The target was a carrier domain-containing protein from Agathobacter rectalis, possibly represented here by a single domain. Its binding site was largely helical, with a hydrophobic patch bordered by many acidic residues. The binder was a nanobody of 125 residues.

Target sequence: MSREDVLKKVINIYSDIVEENTGERPIVEENTVISREDGFDSLGIVDFFVAVEEECGVDLEDSIVQIREASVIENLVDIIYGRILG

Starting nanobody sequence: EVQLVESGGGLVEAGGSLRLSCVASGLTFRLLTMAWFRQVPGQEREFVSHIIILLGETYYADSVKGRFTISRDNAKNAMYLQMNELKPDDTAVYYCAARVDTGLRRFRRGYYDFWGQGTQVTVSS

Backbone model:
């Protein structure tokens, strides 16, 4: 799975979560600032975590703090891609 | 089969403490949001506290904040409620509840699919 494949999955999952929570699908790019107010709250982070583990086939348990602290989409992609590479 | 088994209820003096336990089986524990609710006969079930197991993140009803502490033990598939400074108004049946956090949510937030049978807490004055 390439980094670009991970980026596409992260964007789609993040967008789905925000849309479900707010009613509007955001425009999301690698440099998009993660919004805790727009639906990427605690439960949104859990949904993201579970969906990414399922779609990317990775174990993210040791990365929970980093995922919660991520500021932009690129941060999430790098965390997840780093776990894929091992 | 999913089971939530509560324990630790009982009779205690006002100002005292109790610790409730809820052991979850038949579910992937780290994927749960677990909660405590309480109910007095003839009244609606009242939210007490929840914990998002994966994150360790907690939330409390105003009526118990500062007196109750929810926690979990991933190794034992258990959630706990430490209840301190108990008041007669805390007298109720306490229920353990769980929701499975599956990928993109298919269920409404705050909705719990699984419930225990309850454990009685009685606080005497």
């Amino acid at each position: 799975m390439s980094r670009e494949d991970v980026l596409k999955k992260v964007i789609n999952i993040y967008s789905d979560i925000v849309e479900e929570n707010t009613g509007e699908r955001p425009i999301v790019e690698e440099n998009t600032v993660i919004s805790r107010e727009d639906g990427f709250d605690s439960l949104g982070i859990v949904d993201f975590f579970v969906a990414v583990e399922e779609e990317c086939g990775v174990d993210l348990e040791d990365s929970i703090v980093q995922i919660r602290e991520a500021s932009v989409i690129e941060n999430l992609v790098d965390i997840i891609y780093g776990r894929i590479l091992g | 089969e999913v089971q939530l088994v509560e324990s630790g209820g009982g009779l205690v003096e006002a100002g005292g403490s109790l610790r409730l336990s809820c052991v979850a089986s038949g579910l992937t524990f780290r994927l749960l949001t677990m909660a405590w609710f309480r109910q007095v006969p003839g009244q609606e079930r009242e939210f007490v506290s929840h914990i998002i197991i994966l994150l360790g993140e907690t939330y409390y009803a105003d009526s118990v904040k500062g007196r109750f502490t929810i926690s979990r033990d991933n190794a034992k598939n258990a959630m706990y409620l430490q209840m301190n400074e108990l008041k007669p108004d805390d007298t109720a049946v306490y229920y353990c509840a769980a929701r499975v956090d599956t990928g993109l949510r298919r269920f409404r937030r705050g909705y719990y699919d699984f419930w225990g049978q309850g454990t009685q807490v009685t606080v005497s004055s």

Residues are numbered sequentially along each chain, without an antibody numbering scheme. All structures were predicted, and every binding outcome was computed from them rather than measured. Each variant was built from and compared with the reference, meaning the best design up to that point, which at first was the starting nanobody.

In the starting model, CDR2 lay against target S42, L43, V46, F49 and I64 and paired with target R68. CDR1 supplied a salt bridge from R30 to target E53, while CDR3 reached target D16, N21, D41, L43 and V46.

The first edit, R106A, shortened a CDR3 arginine that had no stable contact with the target. Predicted binding was on par with that of the reference, which was retained. The variant could not be placed with confidence, so its contacts offered no explanation.

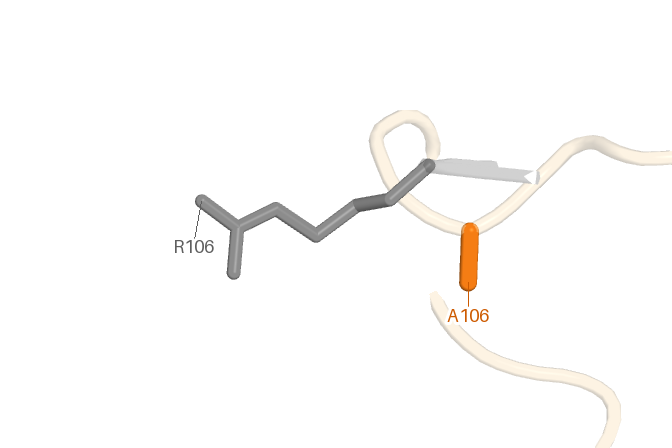
The R106A edit, with no target residue near enough to draw; close-ups show the old side chain in gray, the new one in orange and target residues in blue. In every panel, a dashed line is a polar contact in that particular model; the text follows the consensus of the predictions, so the two can differ.

E57K reversed the charge of a CDR2 glutamate that formed a hydrogen bond with target S42 and a salt bridge with target R68. Following this edit, the complex showed impaired predicted binding, and the variant was set aside. No reliable pose emerged, but a lysine facing R68 would plausibly replace attraction with repulsion.

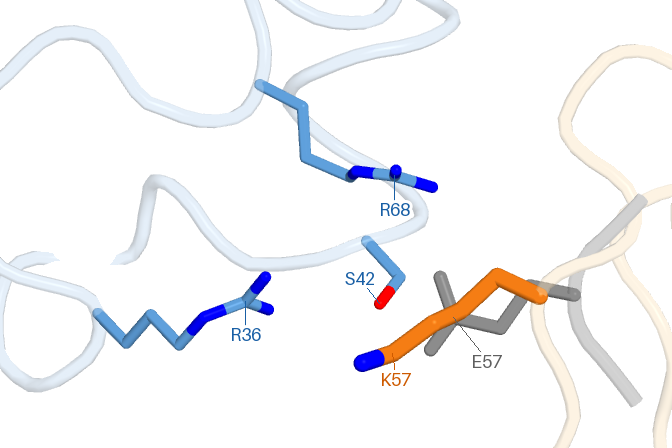
The E57K edit beside target R36, S42 and R68.

L54A truncated a CDR2 leucine that rested against target V46, F49 and I64. With alanine there, the binder was predicted to bind less tightly, and the leucine was kept. The variant's placement was uncertain. Alanine was probably too short to cover the hydrophobic surface that the branched leucine had buried.

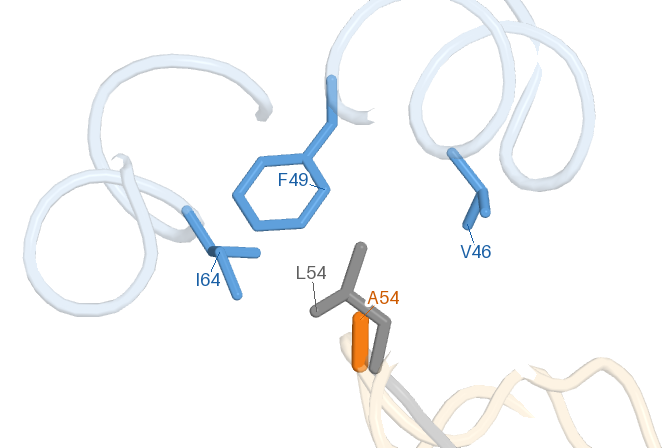
The L54A edit with target V46, F49 and I64.

F29S replaced a CDR1 phenylalanine that made no persistent target contact. This variant was predicted to be by far the stronger binder and became the reference. The serine made no persistent contact either, but the pose shifted. Binder R30 gained packing against target F49 and a salt bridge to target E61, and binder L32 settled onto target V46. In exchange, binder I52 lost its packing with target L43, and binder L55 left target S42 and V46. The benefit was presumably indirect, with removal of the bulky ring letting CDR1 sit more closely on the target.

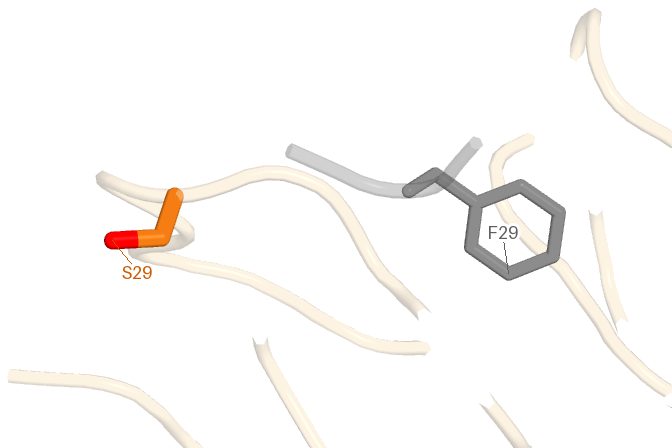
The F29S edit, with the old binder laid onto the new pose and no target residue close enough to draw.

F107Y added a hydroxyl to a CDR3 ring that, in the new pose, lay against target D16, I17 and A51. Computed binding was comparable to that of the reference, so the edit was not adopted. Tyrosine kept the same partners, although binder R109 lost a hydrogen bond to the backbone of target G39. The ring common to both residues seemed to provide the packing.

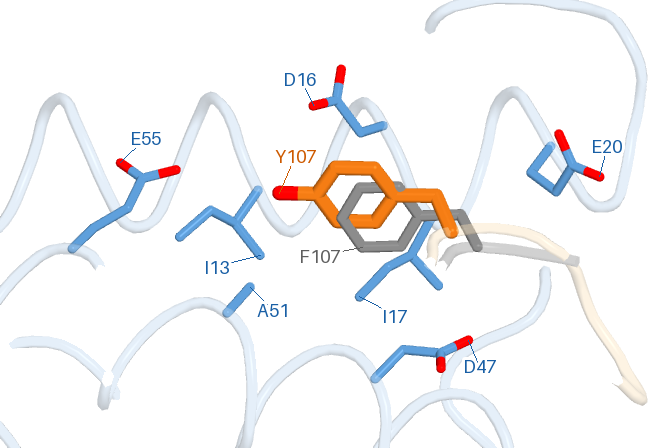
The F107Y edit among target residues including D16, I17 and A51.

L32A shortened the CDR1 leucine that now packed against target V46. Following the edit, predicted binding was severely impaired, and the reference stood. The model gave no dependable pose. The size of the loss suggested that this leucine anchored the shifted arrangement, although it may also have supported the shape of its own loop.

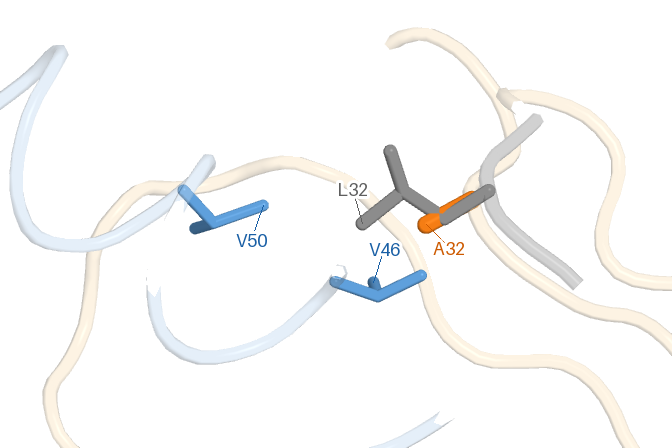
The L32A edit near target V46 and V50.

T33I/R105S combined edits in CDR1 and CDR3, where T33 had only grazed target V46 and R105 had only grazed target E54. With both edits, the binder was predicted to bind more tightly, and the pair was carried forward. I33 packed against V46, while S105 lightly touched target V50 and E54. An isoleucine would suit the nonpolar valine, and the arginine had made little use of the nearby acid. Neither edit was tested alone, however, so the gain belonged to the pair.

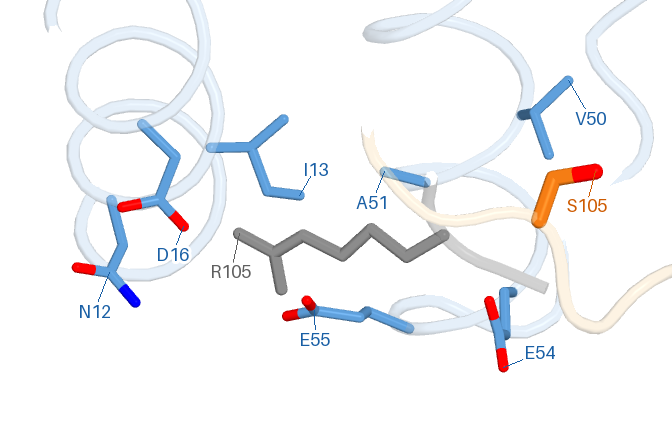
The R105S edit of the pair, with target residues including V50, A51, E54 and E55.

R106A was then made in this reference, where the arginine brushed target D47. The variant was predicted to be neither stronger nor weaker and was not retained. Alanine had no lasting target contact, which suggested that the marginal approach to D47 had contributed little.

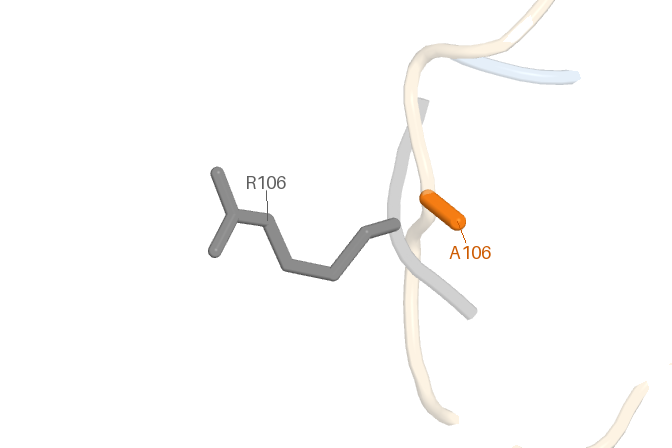
The R106A edit in the F29S/T33I/R105S background, with no target residue within drawing range.

F107Y was also revisited, with the phenylalanine now lying against target I13, D16, I17 and D47. Predicted binding again matched that of the reference, which stayed in place. Tyrosine kept D16 and I17 and exchanged the other partners for target E20 and A51. Either ring apparently served, provided that it covered the surface around D16 and I17.

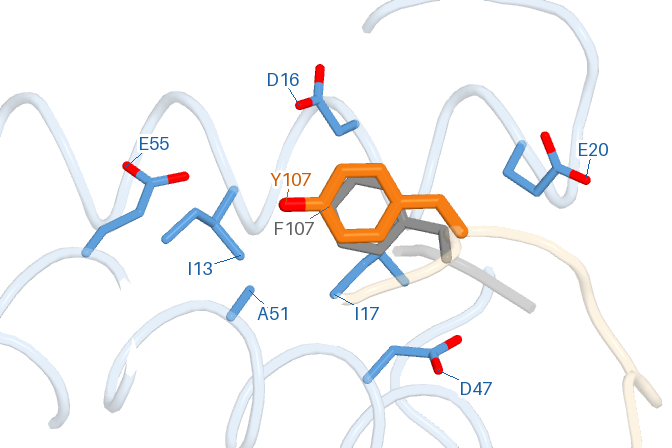
The F107Y edit with target I13, D16, I17, E20, D47, A51 and E55.

Y111E introduced an acid in place of a CDR3 tyrosine that had no consistent contact with the target. Following this edit, the complex showed improved predicted binding, and the variant became the reference. The glutamate had no consistent target contact either, so direct interactions did not explain the gain. An effect on the conformation of the arginine-rich loop was possible but unproven.

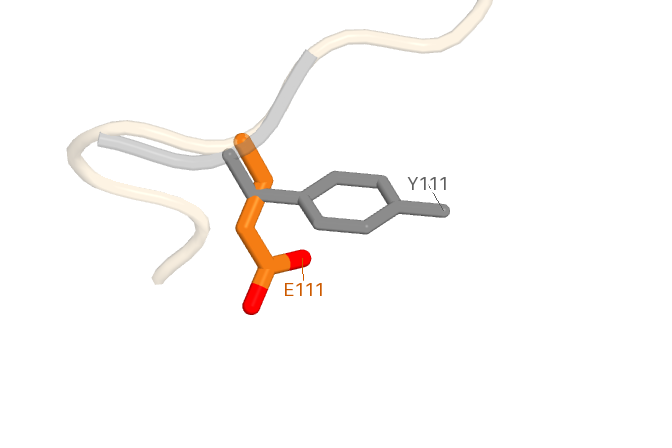
The Y111E edit, with no target residue near enough to be shown.

R106V/F107Y altered neighbouring CDR3 positions. In the current reference, R106 formed salt bridges with target D16 and E55, and F107 packed against target D16 and I17. With both edits, the binder was expected to bind just as tightly, and neither was kept. V106 gave up the salt bridges and packed against target A51, while Y107 preserved the ring contacts and added a hydrogen bond to D16. The gains may have offset the losses, or the salt bridges may have been worth little, as is common for exposed ion pairs.

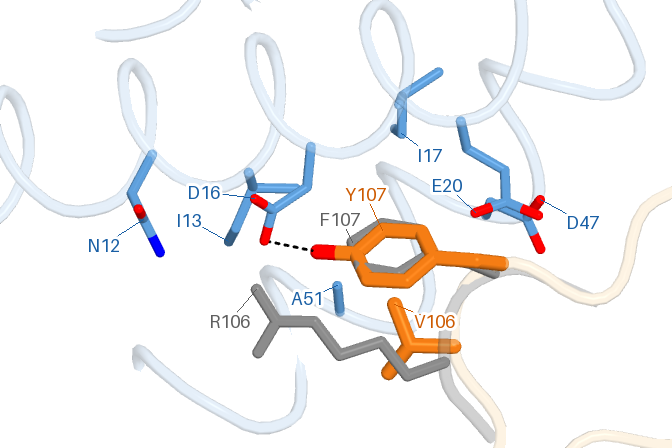
The R106V/F107Y edits with target residues including D16, I17 and A51.

R108H replaced a CDR3 arginine that engaged target D47 through a backbone hydrogen bond. This variant was the weaker binder in the prediction and was discarded. Histidine maintained no target contact. Since the lost bond involved the backbone, the arginine side chain may have helped to position the loop, and its positive charge would also suit the acidic surroundings.

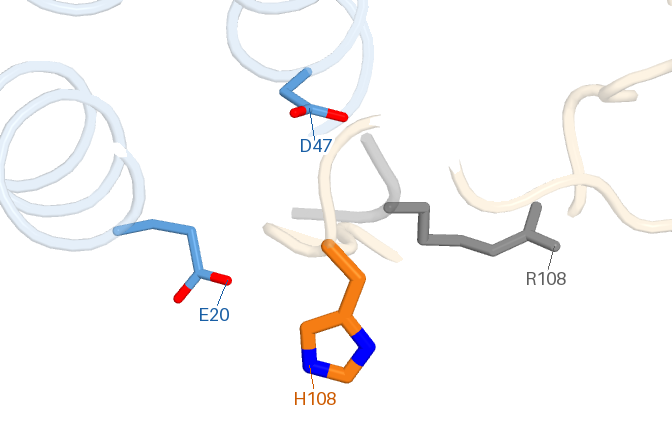
The R108H edit beside target E20 and D47.

Y59R/R109M changed a CDR2 tyrosine with no stable target contact and a CDR3 arginine with several. R109 hydrogen-bonded to the backbone of target G39, formed a salt bridge with target D41 and lay against target L43. Predicted binding was weaker than that of the reference, and both edits were dropped. R59 took over the salt bridge to D41, M109 packed against target N21 and L43, and binder F107 gained contact with target A51. However, the bond to G39 disappeared, as did the bond from binder R108 to target D47 and the packing of binder L55 and E57 against target V65 and R68, respectively. Supplying the charge from another loop apparently did not restore this network, although the effects of the two edits could not be separated.

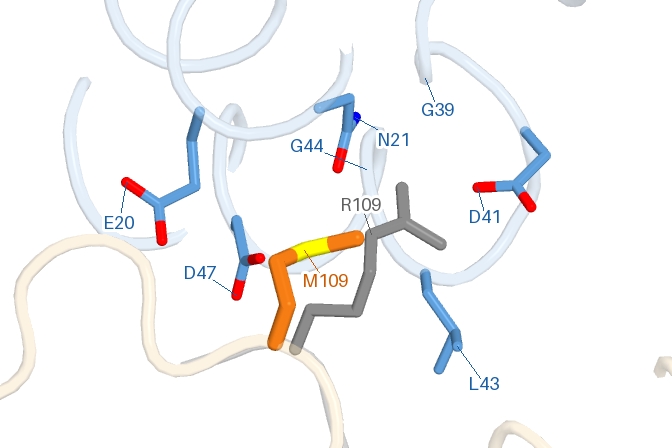
The R109M edit of the pair, with target residues including N21, G39, D41 and L43.

E57G removed the CDR2 side chain that both packed against target R68 and formed a salt bridge with it. Following the edit, computed binding was impaired, and the glutamate was retained. Glycine made no sustained target contact. Besides leaving R68 without this partner, it may have made the loop more flexible.

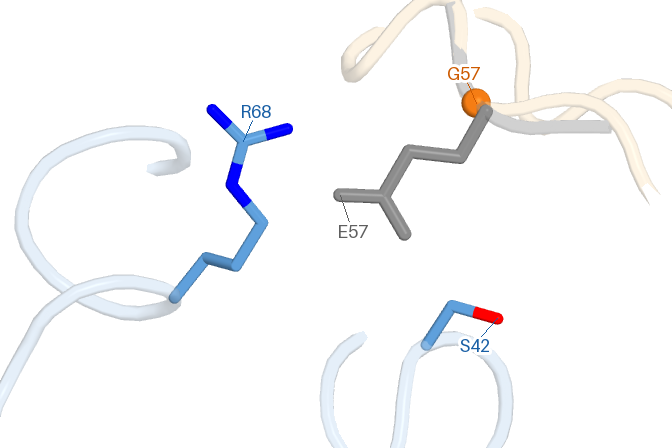
The E57G edit with target S42 and R68.

E57S placed a small polar residue at the same position opposite target R68. With serine, the binder was predicted to bind about as tightly, and the reference did not change. S57 only skimmed target S42 and R68, so the salt bridge was evidently dispensable. Taken together, the variants here suggested that an acidic or small polar side chain was acceptable, whereas a positive charge or no side chain was costly.

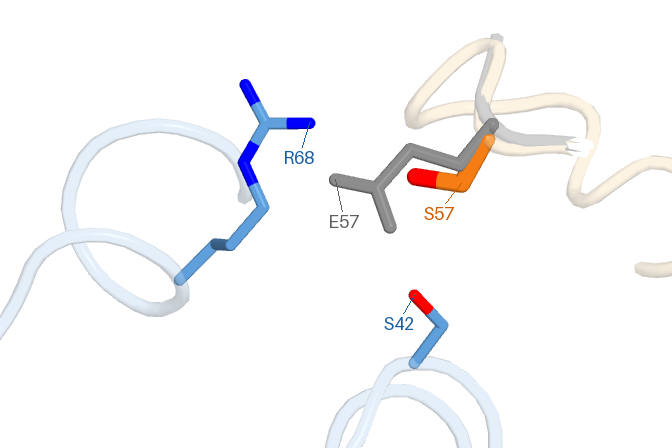
The E57S edit with target S42 and R68.

G103A added a methyl group to a CDR3 glycine in slight contact with target E54. The variant was predicted to be neither the stronger nor the weaker binder and was not taken forward. Alanine remained just as peripheral, suggesting that there was room for the methyl group but little for it to bury.

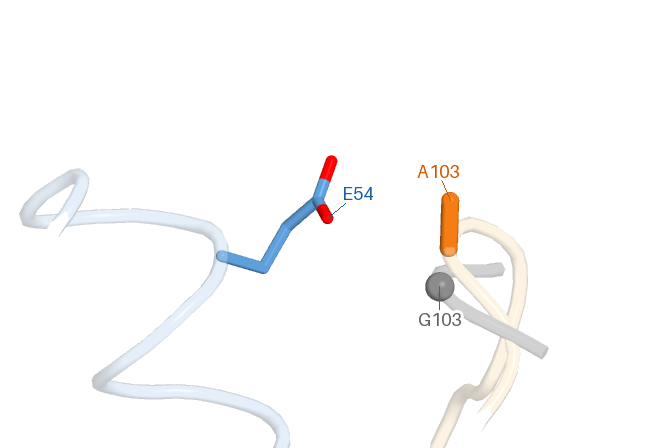
The G103A edit next to target E54.

R108T put a short, branched residue in place of the arginine whose backbone bond engaged target D47. Its predicted binding fell below that of the reference, and it was rejected. Threonine made only faint contact with target E20 and D47. Binder S105 and F107 gained packing against target A51, and S105 gained a backbone hydrogen bond to target E54, but these did not compensate. As with histidine, the weaker prediction accompanied loss of the bond to D47, which pointed to a role for arginine in holding this segment in place.

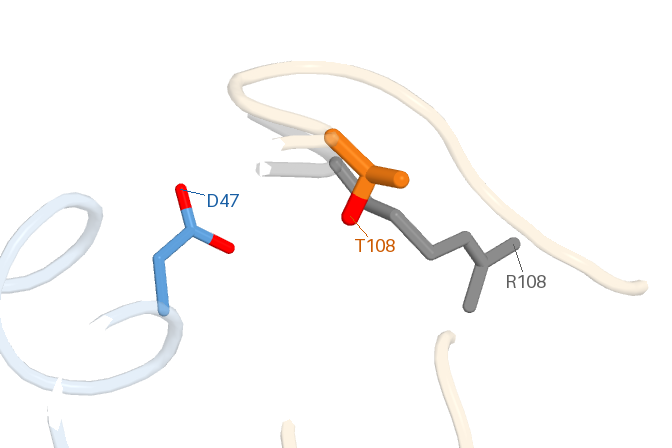
The R108T edit beside target D47.

I33V/D101Y trimmed a CDR1 isoleucine, which in this reference only brushed target L43 and V46, and replaced a CDR3 aspartate lying close to the like charge of target E53. Following these edits, the complex showed impaired predicted binding, and the reference was kept. V33 packed against V46, and Y101 against target V50 and E53. Added packing and removal of a repulsion would ordinarily help, so the contacts did not account for the loss, and it could not be assigned to either edit alone.

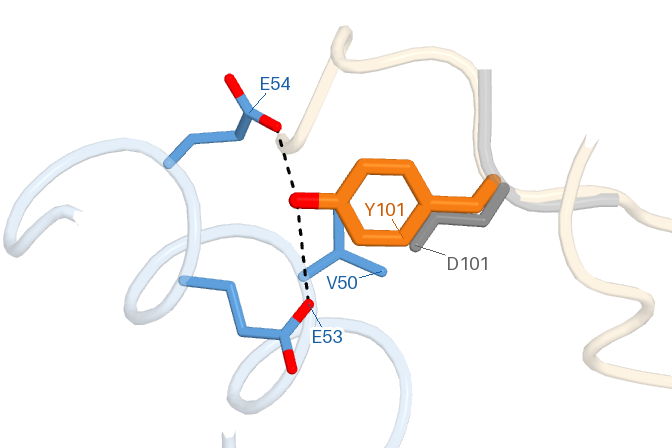
The D101Y edit of the pair, with target V50, E53 and E54.

The best design overall was F29S/T33I/R105S/Y111E. It was predicted to bind far more strongly than the starting nanobody, and its interface was modelled with confidence.

Final nanobody sequence: EVQLVESGGGLVEAGGSLRLSCVASGLTSRLLIMAWFRQVPGQEREFVSHIIILLGETYYADSVKGRFTISRDNAKNAMYLQMNELKPDDTAVYYCAARVDTGLSRFRRGEYDFWGQGTQVTVSS

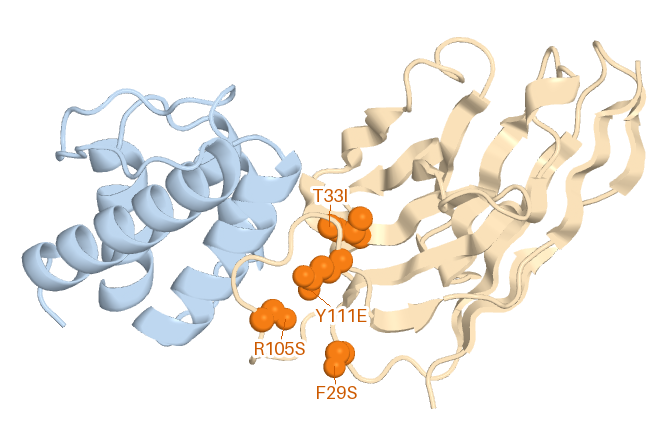
The whole final complex, with the target in pale blue, the binder in pale orange and the side chains that differ from the start as orange spheres.

The predictions favored a binder that covered the target's hydrophobic patch with sizeable aliphatic side chains. Binder L32 on target V46 and binder L54 on target F49, E61 and I64 had the clearest support, since alanine at either position weakened predicted binding. Binder H50, I52 and L55, which were never varied, extended this cover to target S42, L43, V65 and R68. At binder position 107, either phenylalanine or tyrosine served against target D16 and I17.

Around the patch, the models favored arginines facing the target's acids: binder R30 at E53 and E61, R99 at D47, R108 with its backbone bond to D47, and R109 at D41 and the G39 backbone. R30 and R99 were untested and R109 was changed only in a pair, while R108 tolerated neither histidine nor threonine. R106 was replaceable despite its salt bridges. Opposite target R68, binder position 57 accepted glutamate or serine, with lysine and glycine to be avoided. Finally, the predictions favored serine at binder position 29 and glutamate at 111, neither in steady contact with the target, along with I33 and S105 as a pair. Residues outside the interface could therefore matter greatly, while added contacts did not by themselves ensure stronger predicted binding.